# A nanobody at the edge of a bacterial protease inhibitor

The target is a bacterial protein of the protease inhibitor I42 family: MIDICLGERIRIRLPENATTGYRWAIDHVDQTLIETITTEPHYPSNAVGSGGEVEFIFQSKKIGSGEIALKHWRHWEGDSSITQRFLLHFNVRS

The starting binder is a nanobody: QVQLVESGGGLVQAGGSLRLSCTASGYTISELDVAWYRQAPGKERELVAAISIGGSTKYADSVKGRFTISRDNTKNTVSLQMDSLKPEDTAVYYCNAARDFFGKRVDVDFWGQGTQVTVSS

The predicted pose of the binder on its target:
């Protein structure tokens, strides 16, 4: 559980090797509390094809408690391909 | 609601000095990692200086020896002293405050609105 103030952004950084075909993706977010920021990924230290990190950015928009669930999978293989999960519980306060 | 407010920007002649301040409301700034970034028109926003919760500092090579970042926890501020200013320092300067969790896997941050610094020759 992390506590955040309304107006703060949550940035989640996860290791990812794009050459494997596995990607992190959103499994579930509480869309009434947070908004996904769709920005182009920035990988200042990463090389294409060798691995790196991916970022997910969320803007808080409403007071309350919720969660962000991310999954590491090959989307064309479905949920049976999930190798890792990331779960973050958060509380937004004024 | 959290707020960061930058102040101290303005117009200054080359070789002059300015002191920027970043004041937090809604947070105790001593509990945050604070950084100054700048962005000139048509360029990427770049790190200028940072101060960690523990007091460690970092500077961009282009400003080392000329700029000094410091905290004043009694005023809930972080300041950037800018000396020997050059025209290439002209930019909008932004304050950023962040907390991290889980070994920096998760960051939570907030930006100020920015303050213009213009250095004329």
């Amino acid at each position: 559980m992390i506590d955040i103030c309304l107006g703060e952004r949550i940035r989640i950084r996860l290791p990812e090797n794009a050459t494997t075909g596995y990607r992190w993706a959103i499994d579930h977010v509480d869309q009434t509390l947070i908004e996904t920021i769709t920005t182009e990924p920035h990988y200042p230290s990463n090389a294409v094809g060798s691995g790196g990190e991916v970022e997910f950015i969320f803007q808080s928009k409403k007071i309350g408690s919720g969660e962000i669930a991310l999954k590491h999978w090959r989307h064309w293989e479905g949920d049976s391909s999930i190798t890792q999960r990331f779960l973050l519980h958060f509380n937004v306060r004024s | 609601q959290v707020q960061l407010v930058e102040s101290g920007g303005g117009l200054v002649q080359a070789g002059g000095s300015l002191r920027l301040s970043c004041t937090a409301s809604g947070y105790t700034i001593s509990e945050l990692d604070v950084a100054w970034y700048r962005q000139a028109p048509g360029k990427e926003r770049e790190l200028v200086a940072a101060i960690s919760i523990g007091g460690s500092t970092k500077y961009a090579d282009s400003v080392k020896g000329r700029f000094t970042i410091s905290r004043d926890n009694t005023k809930n501020t972080v300041s950037l002293q800018m000396d020997s200013l050059k025209p290439e320092d002209t930019a909008v300067y932004y304050c950023n405050a962040a907390r991290d969790f889980f070994g920096k896997r998760v960051d939570v941050d907030f930006w100020g609105q920015g303050t213009q610094v213009t250095v004329s020759s």

The site combines a hydrophobic patch (Ile2, Ile4, Ile10, Phe86, Leu88), a loop carrying Glu8, and a strand lined with Arg9, Arg11 and Arg13. The nanobody's CDR3 loop pairs with that strand, backbone to backbone. Numbering is sequential along each chain and follows no antibody scheme.

All structures and binding changes here are computed predictions, with nothing measured in a lab. Each design makes one swap in the current lead, the best design so far.

## CDR3's charged contacts

What does asparagine do in place of the binder's Asp109, which pairs with the backbone of target Arg9 and forms a salt bridge with its side chain? It brings a large predicted loss, and the nanobody can no longer be placed reliably. Asparagine probably gives up the charge attraction without offering anything in return.

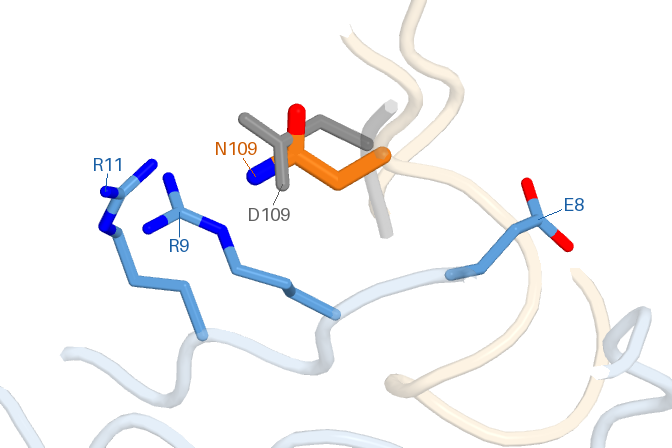
Asparagine (orange) in place of Asp109 (gray), overlaid on the starting structure, with target Glu8, Arg9 and Arg11 in blue. The close-ups each come from a single predicted structure, whose polar contacts are dashed; the text follows the consensus of the predictions, so the two can differ.

How about methionine in place of Arg99, which hydrogen-bonds to the target's Asp3 backbone and forms a salt bridge with its Glu8? This design scores far below the current lead, and its binding position is uncertain. Methionine is long and flexible, but presumably cannot replace those polar links.

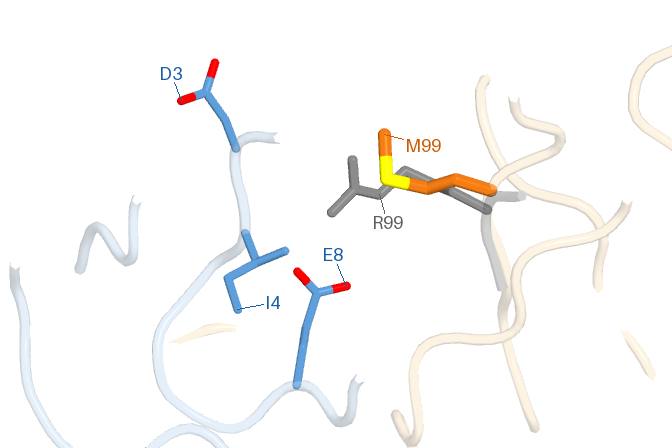
Methionine overlaid on Arg99, with target Asp3, Ile4 and Glu8.

Can tyrosine in place of Arg99 serve the same two target residues? Predicted affinity is far lower, with no trustworthy model of the complex. A neutral hydroxyl on a rigid ring seems a poor substitute for arginine's charged tip.

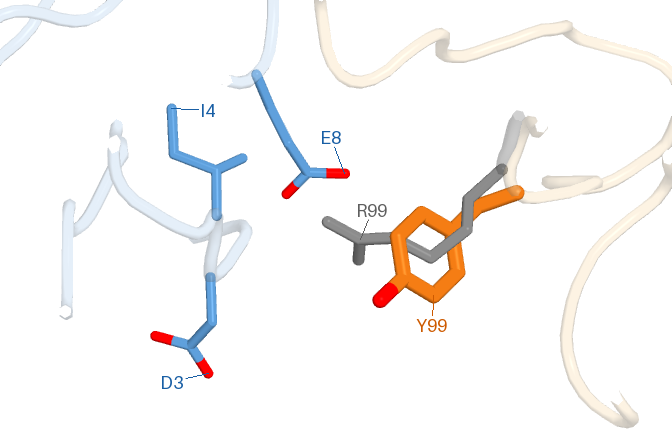
Tyrosine overlaid on Arg99, with target Asp3, Ile4 and Glu8.

## Along the paired strand

What happens with leucine in place of Val108, which nestles against target Ile4, Glu8 and Ile10? Predicted binding is about the same, so valine stays. Leucine keeps those contacts and adds target Ile2, while the binder's Tyr27 loses its hold on target Glu8. The two changes may cancel.

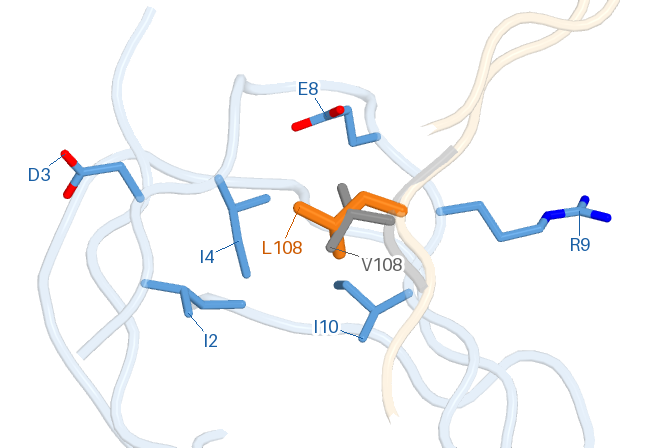
Leucine in place of Val108, with target Ile2, Ile4, Glu8 and Ile10.

What about glutamate in place of Asp107, whose backbone hydrogen-bonds to that of target Arg11? The swap is expected to help, and this design becomes the current lead. Glutamate keeps the backbone bond and forms salt bridges with target Arg11 and Arg13, while the binder's Val106 settles against target Leu88. The longer side chain probably reaches its neighbours more easily.

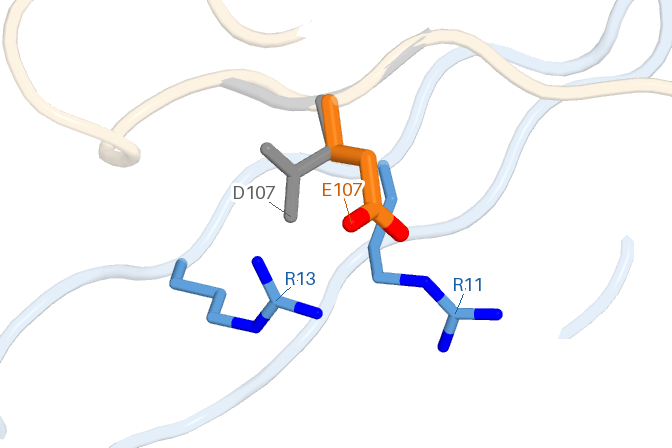
Glutamate in place of Asp107, with target Arg11 and Arg13.

How does methionine fare in place of Phe110, which rests on target Glu8? It scores about level with the current lead and is not kept. Methionine only grazes target Gly7 and Glu8, suggesting that close packing here adds little.

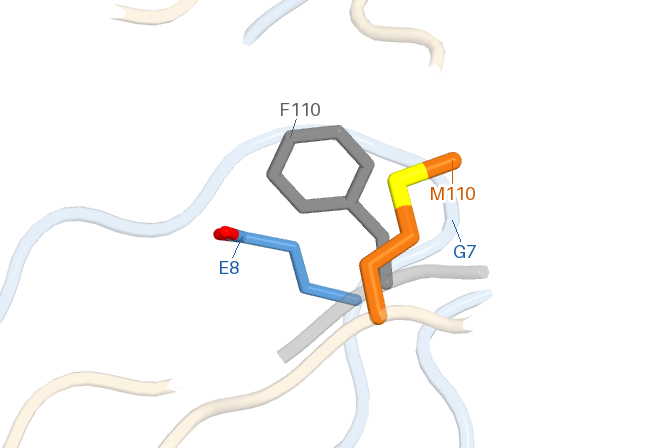
Methionine in place of Phe110, with target Gly7 and Glu8.

What if aspartate sits in place of Val108, against target Ile4, Glu8 and Ile10? The design is expected to be a much weaker binder, and no dependable arrangement emerges. The likely cost is burying a negative charge between hydrophobic side chains and next to another acid.

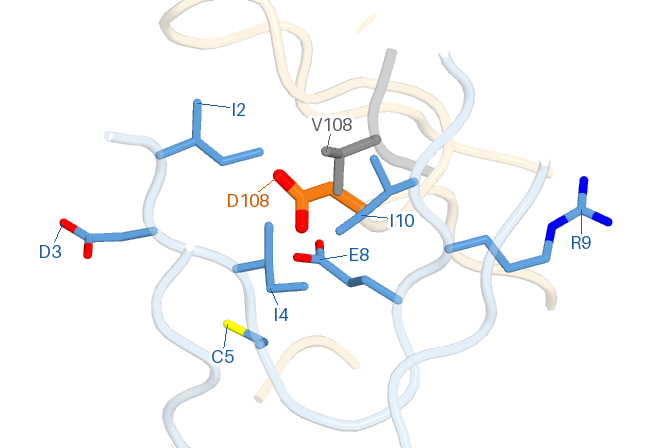
Aspartate overlaid on Val108, with target Ile4, Glu8 and Ile10.

And proline in place of Glu107, which holds target Arg11 by its backbone and both Arg11 and Arg13 by charge? The predicted loss is large, leaving the nanobody's placement in doubt. Proline has no backbone amide hydrogen and restricts the chain's shape, so it probably disrupts the strand pairing.

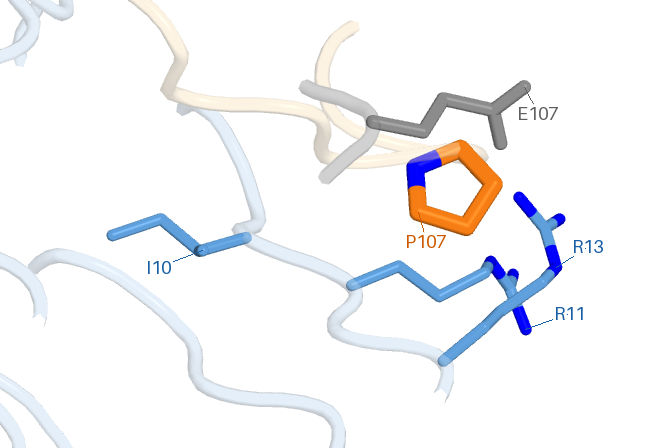
Proline overlaid on Glu107, with target Ile10, Arg11 and Arg13.

What does methionine do in place of Glu107, facing those same target arginines? Predicted affinity is essentially unchanged, and glutamate stays. Methionine keeps the backbone bond and lies against target Arg11 with no salt bridges. Reach may therefore matter more here than charge.

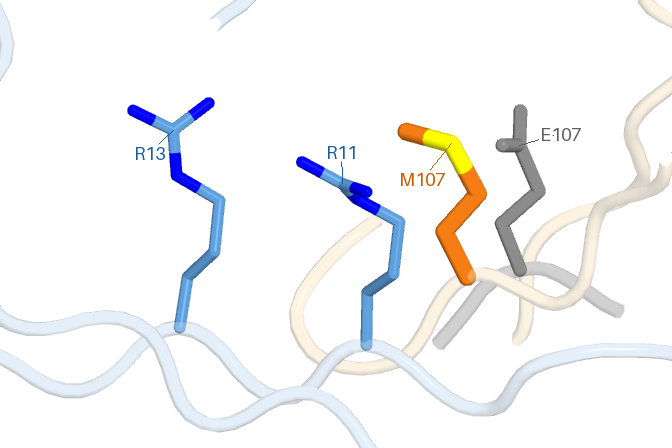
Methionine in place of Glu107, with target Arg11 and Arg13.

## CDR1 and the target's loop

What comes of arginine in place of Tyr27, which touches target Glu8 and hydrogen-bonds to it? The result is a predicted gain, and the swap joins Glu107 in the current lead. Arg27 forms a salt bridge with target Glu8, though it also sits near the target's positive Arg93. The binder's framework residue Val2 gains a backbone hydrogen bond to target Leu6 and contacts with Gly7 and Glu8. Together these plausibly outweigh the repulsion.

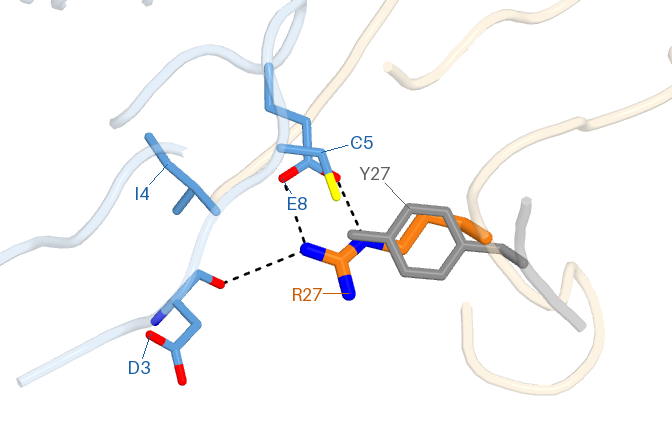
Arginine in place of Tyr27, with target Cys5 and Glu8.

## Facing the arginine row

How does the nanobody respond to glycine in place of Arg105, which hydrogen-bonds to the target's Arg13 backbone and leans on its Phe86? The swap is expected to hurt. The bond between backbones survives, but the side chain's hydrogen bond and packing disappear. Glycine's flexibility may also loosen this end of the strand.

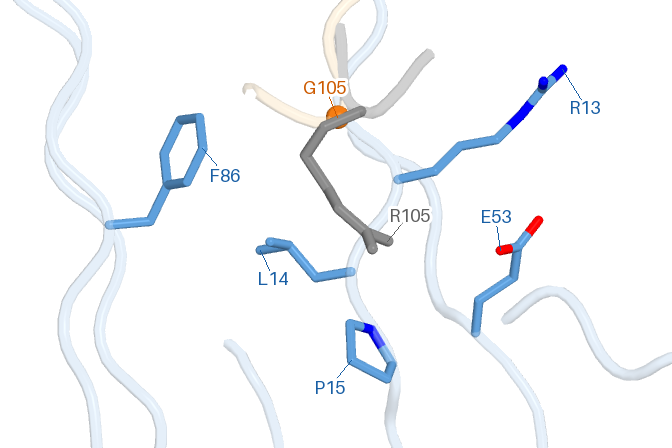
Glycine in place of Arg105, with target Arg13, Leu14 and Phe86.

What about phenylalanine in place of Asp109, which still pairs with the backbone of target Arg9 but now makes its salt bridge with Arg11? This design scores above the current lead and replaces it. The backbone bond holds and the ring lies against both arginines, although the binder's Glu107 loses its salt bridge to target Arg13. Arginine's flat tip and hydrocarbon stem are good partners for an aromatic ring, which may more than repay the lost charge pairing.

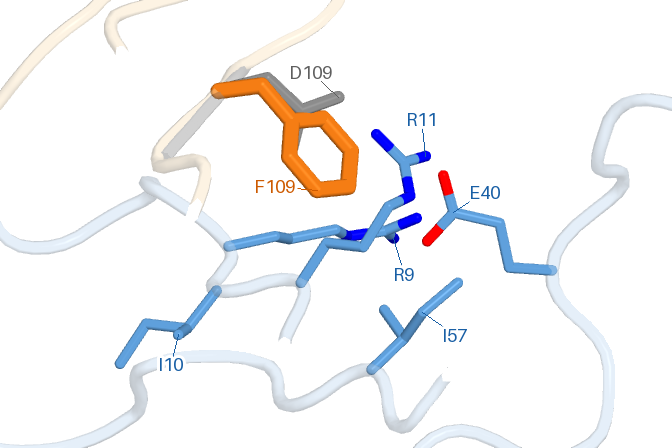
Phenylalanine in place of Asp109, with target Arg9 and Arg11.

What happens with lysine in place of Phe109, the ring resting on target Arg9 and Arg11? Predicted affinity is much lower. The backbone bond remains, but lysine puts a positive charge beside target Arg11, and repulsion probably compounds the loss of packing. Elsewhere, the binder's Arg99 loses its salt bridge to target Glu8, and its Val2 lets go of target Leu6 and Gly7.

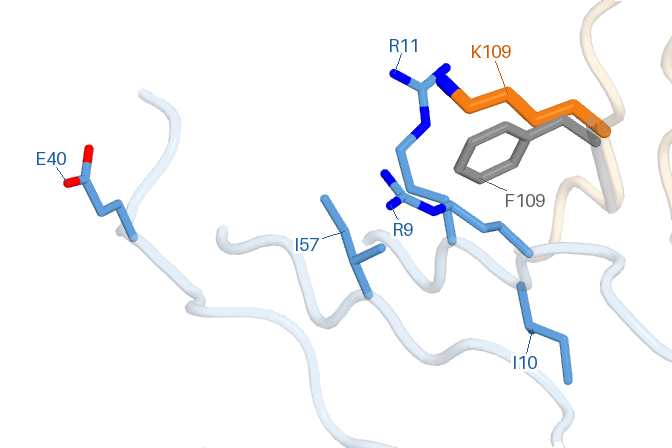
Lysine in place of Phe109, with target Arg9 and Arg11.

## Around the target's Glu8

Does tyrosine in place of Phe110, which contacts target Glu8, make a difference? It is expected to give a weaker binder. The ring now meets target Gly7 instead, and the binder's Val2 loses its own contact with that glycine. Since methionine is tolerated here, the added hydroxyl may be crowding this corner.

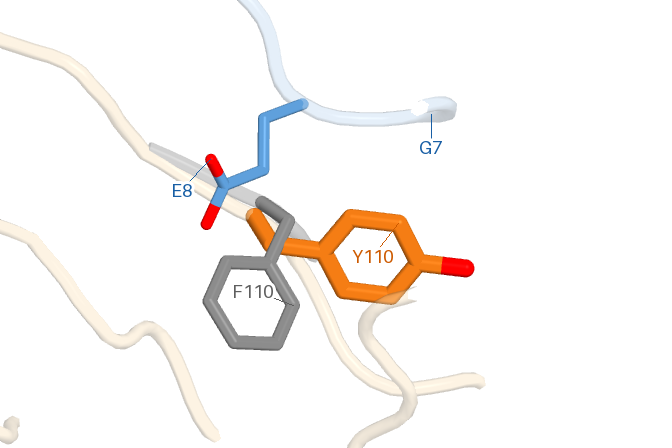
Tyrosine in place of Phe110, with target Gly7 and Glu8.

How does asparagine fare in place of Arg27, which pairs with target Glu8 but lies close to target Arg93? It scores below the current lead. Asparagine hardly reaches Glu8, and the binder's Val2 loses its links to target Leu6 and Gly7. Relieving the repulsion apparently does not make up for the missing salt bridge.

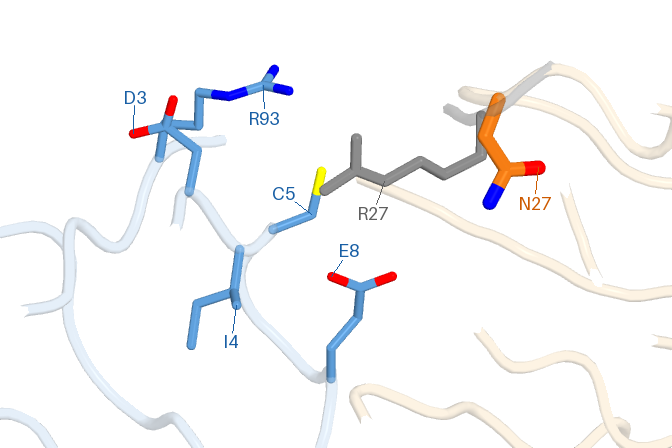
Asparagine in place of Arg27, with target Glu8 and Arg93.

What does leucine do in place of Arg99, the partner of the target's Asp3 backbone and Glu8 side chain? It brings a predicted loss. Leucine finds no lasting contact with the target, and the binder's Val2 slips off target Gly7. As with methionine and tyrosine, the missing polar links are the likely cause.

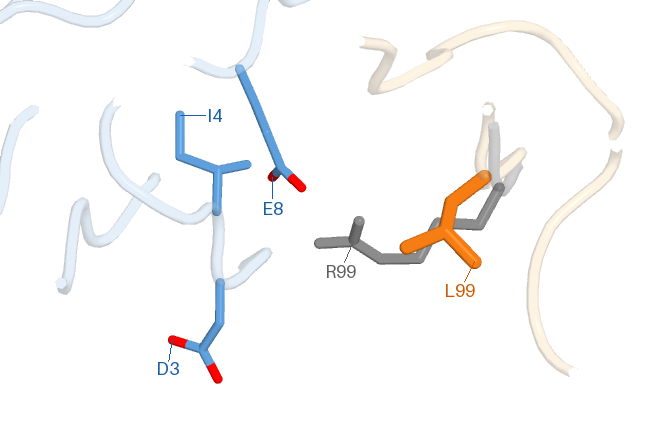
Leucine in place of Arg99, with target Asp3, Ile4 and Glu8.

## Between the target's Arg9 and Arg11

What about glutamate in place of Phe109, whose ring lies against these two arginines? The swap is expected to hurt badly. Glutamate keeps the backbone bond and forms a salt bridge with target Arg11, but the ring's packing is gone, as are the links from the binder's Val2 to target Leu6 and Gly7. An opposite charge seems to be worth less here than a broad aromatic face.

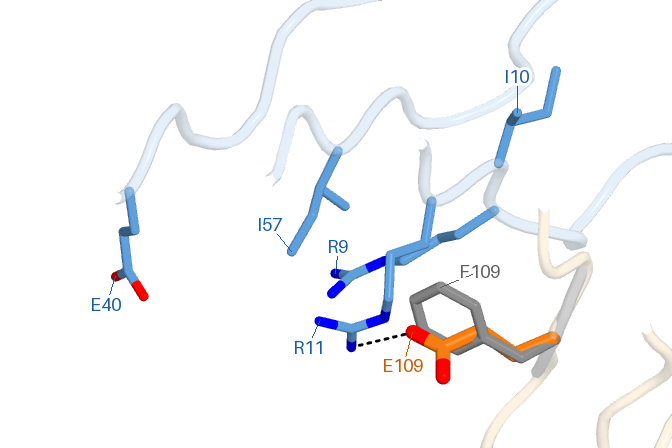
Glutamate in place of Phe109, with target Arg9 and Arg11.

## What the target wants

The best design carries arginine in place of Tyr27, glutamate in place of Asp107 and phenylalanine in place of Asp109. Its interface is modelled with confidence, and its predicted affinity is far higher than that of the starting nanobody.

Its sequence is: QVQLVESGGGLVQAGGSLRLSCTASGRTISELDVAWYRQAPGKERELVAAISIGGSTKYADSVKGRFTISRDNTKNTVSLQMDSLKPEDTAVYYCNAARDFFGKRVEVFFWGQGTQVTVSS

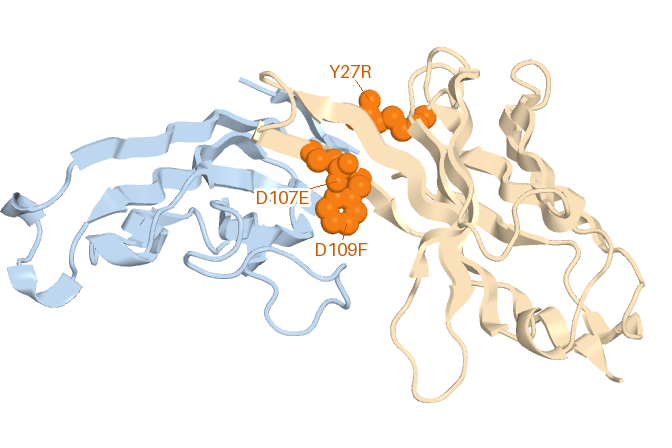
The whole final complex, with the target pale blue, the binder pale orange and its Arg27, Glu107 and Phe109 side chains as orange spheres.

The predictions favor a CDR3 that pairs with the target's strand through the backbones of binder residues 105, 107 and 109. Along it, they prefer arginine to glycine at 105, a long side chain such as glutamate or methionine at 107, a hydrophobic valine or leucine at 108, and phenylalanine at 109. They also favor arginines at binder positions 27 and 99, both directed at target Glu8. The binder's Phe101 and Phe102 cover part of the hydrophobic patch, though no swap tests them.

On the binder, the predictions argue against proline at 107, aspartate at 108, tyrosine at 110 and uncharged replacements for the arginines at 27 and 99. At 109 they disfavor asparagine, lysine and even glutamate: the target's Arg9 and Arg11 appear better served by an aromatic ring than by a salt bridge.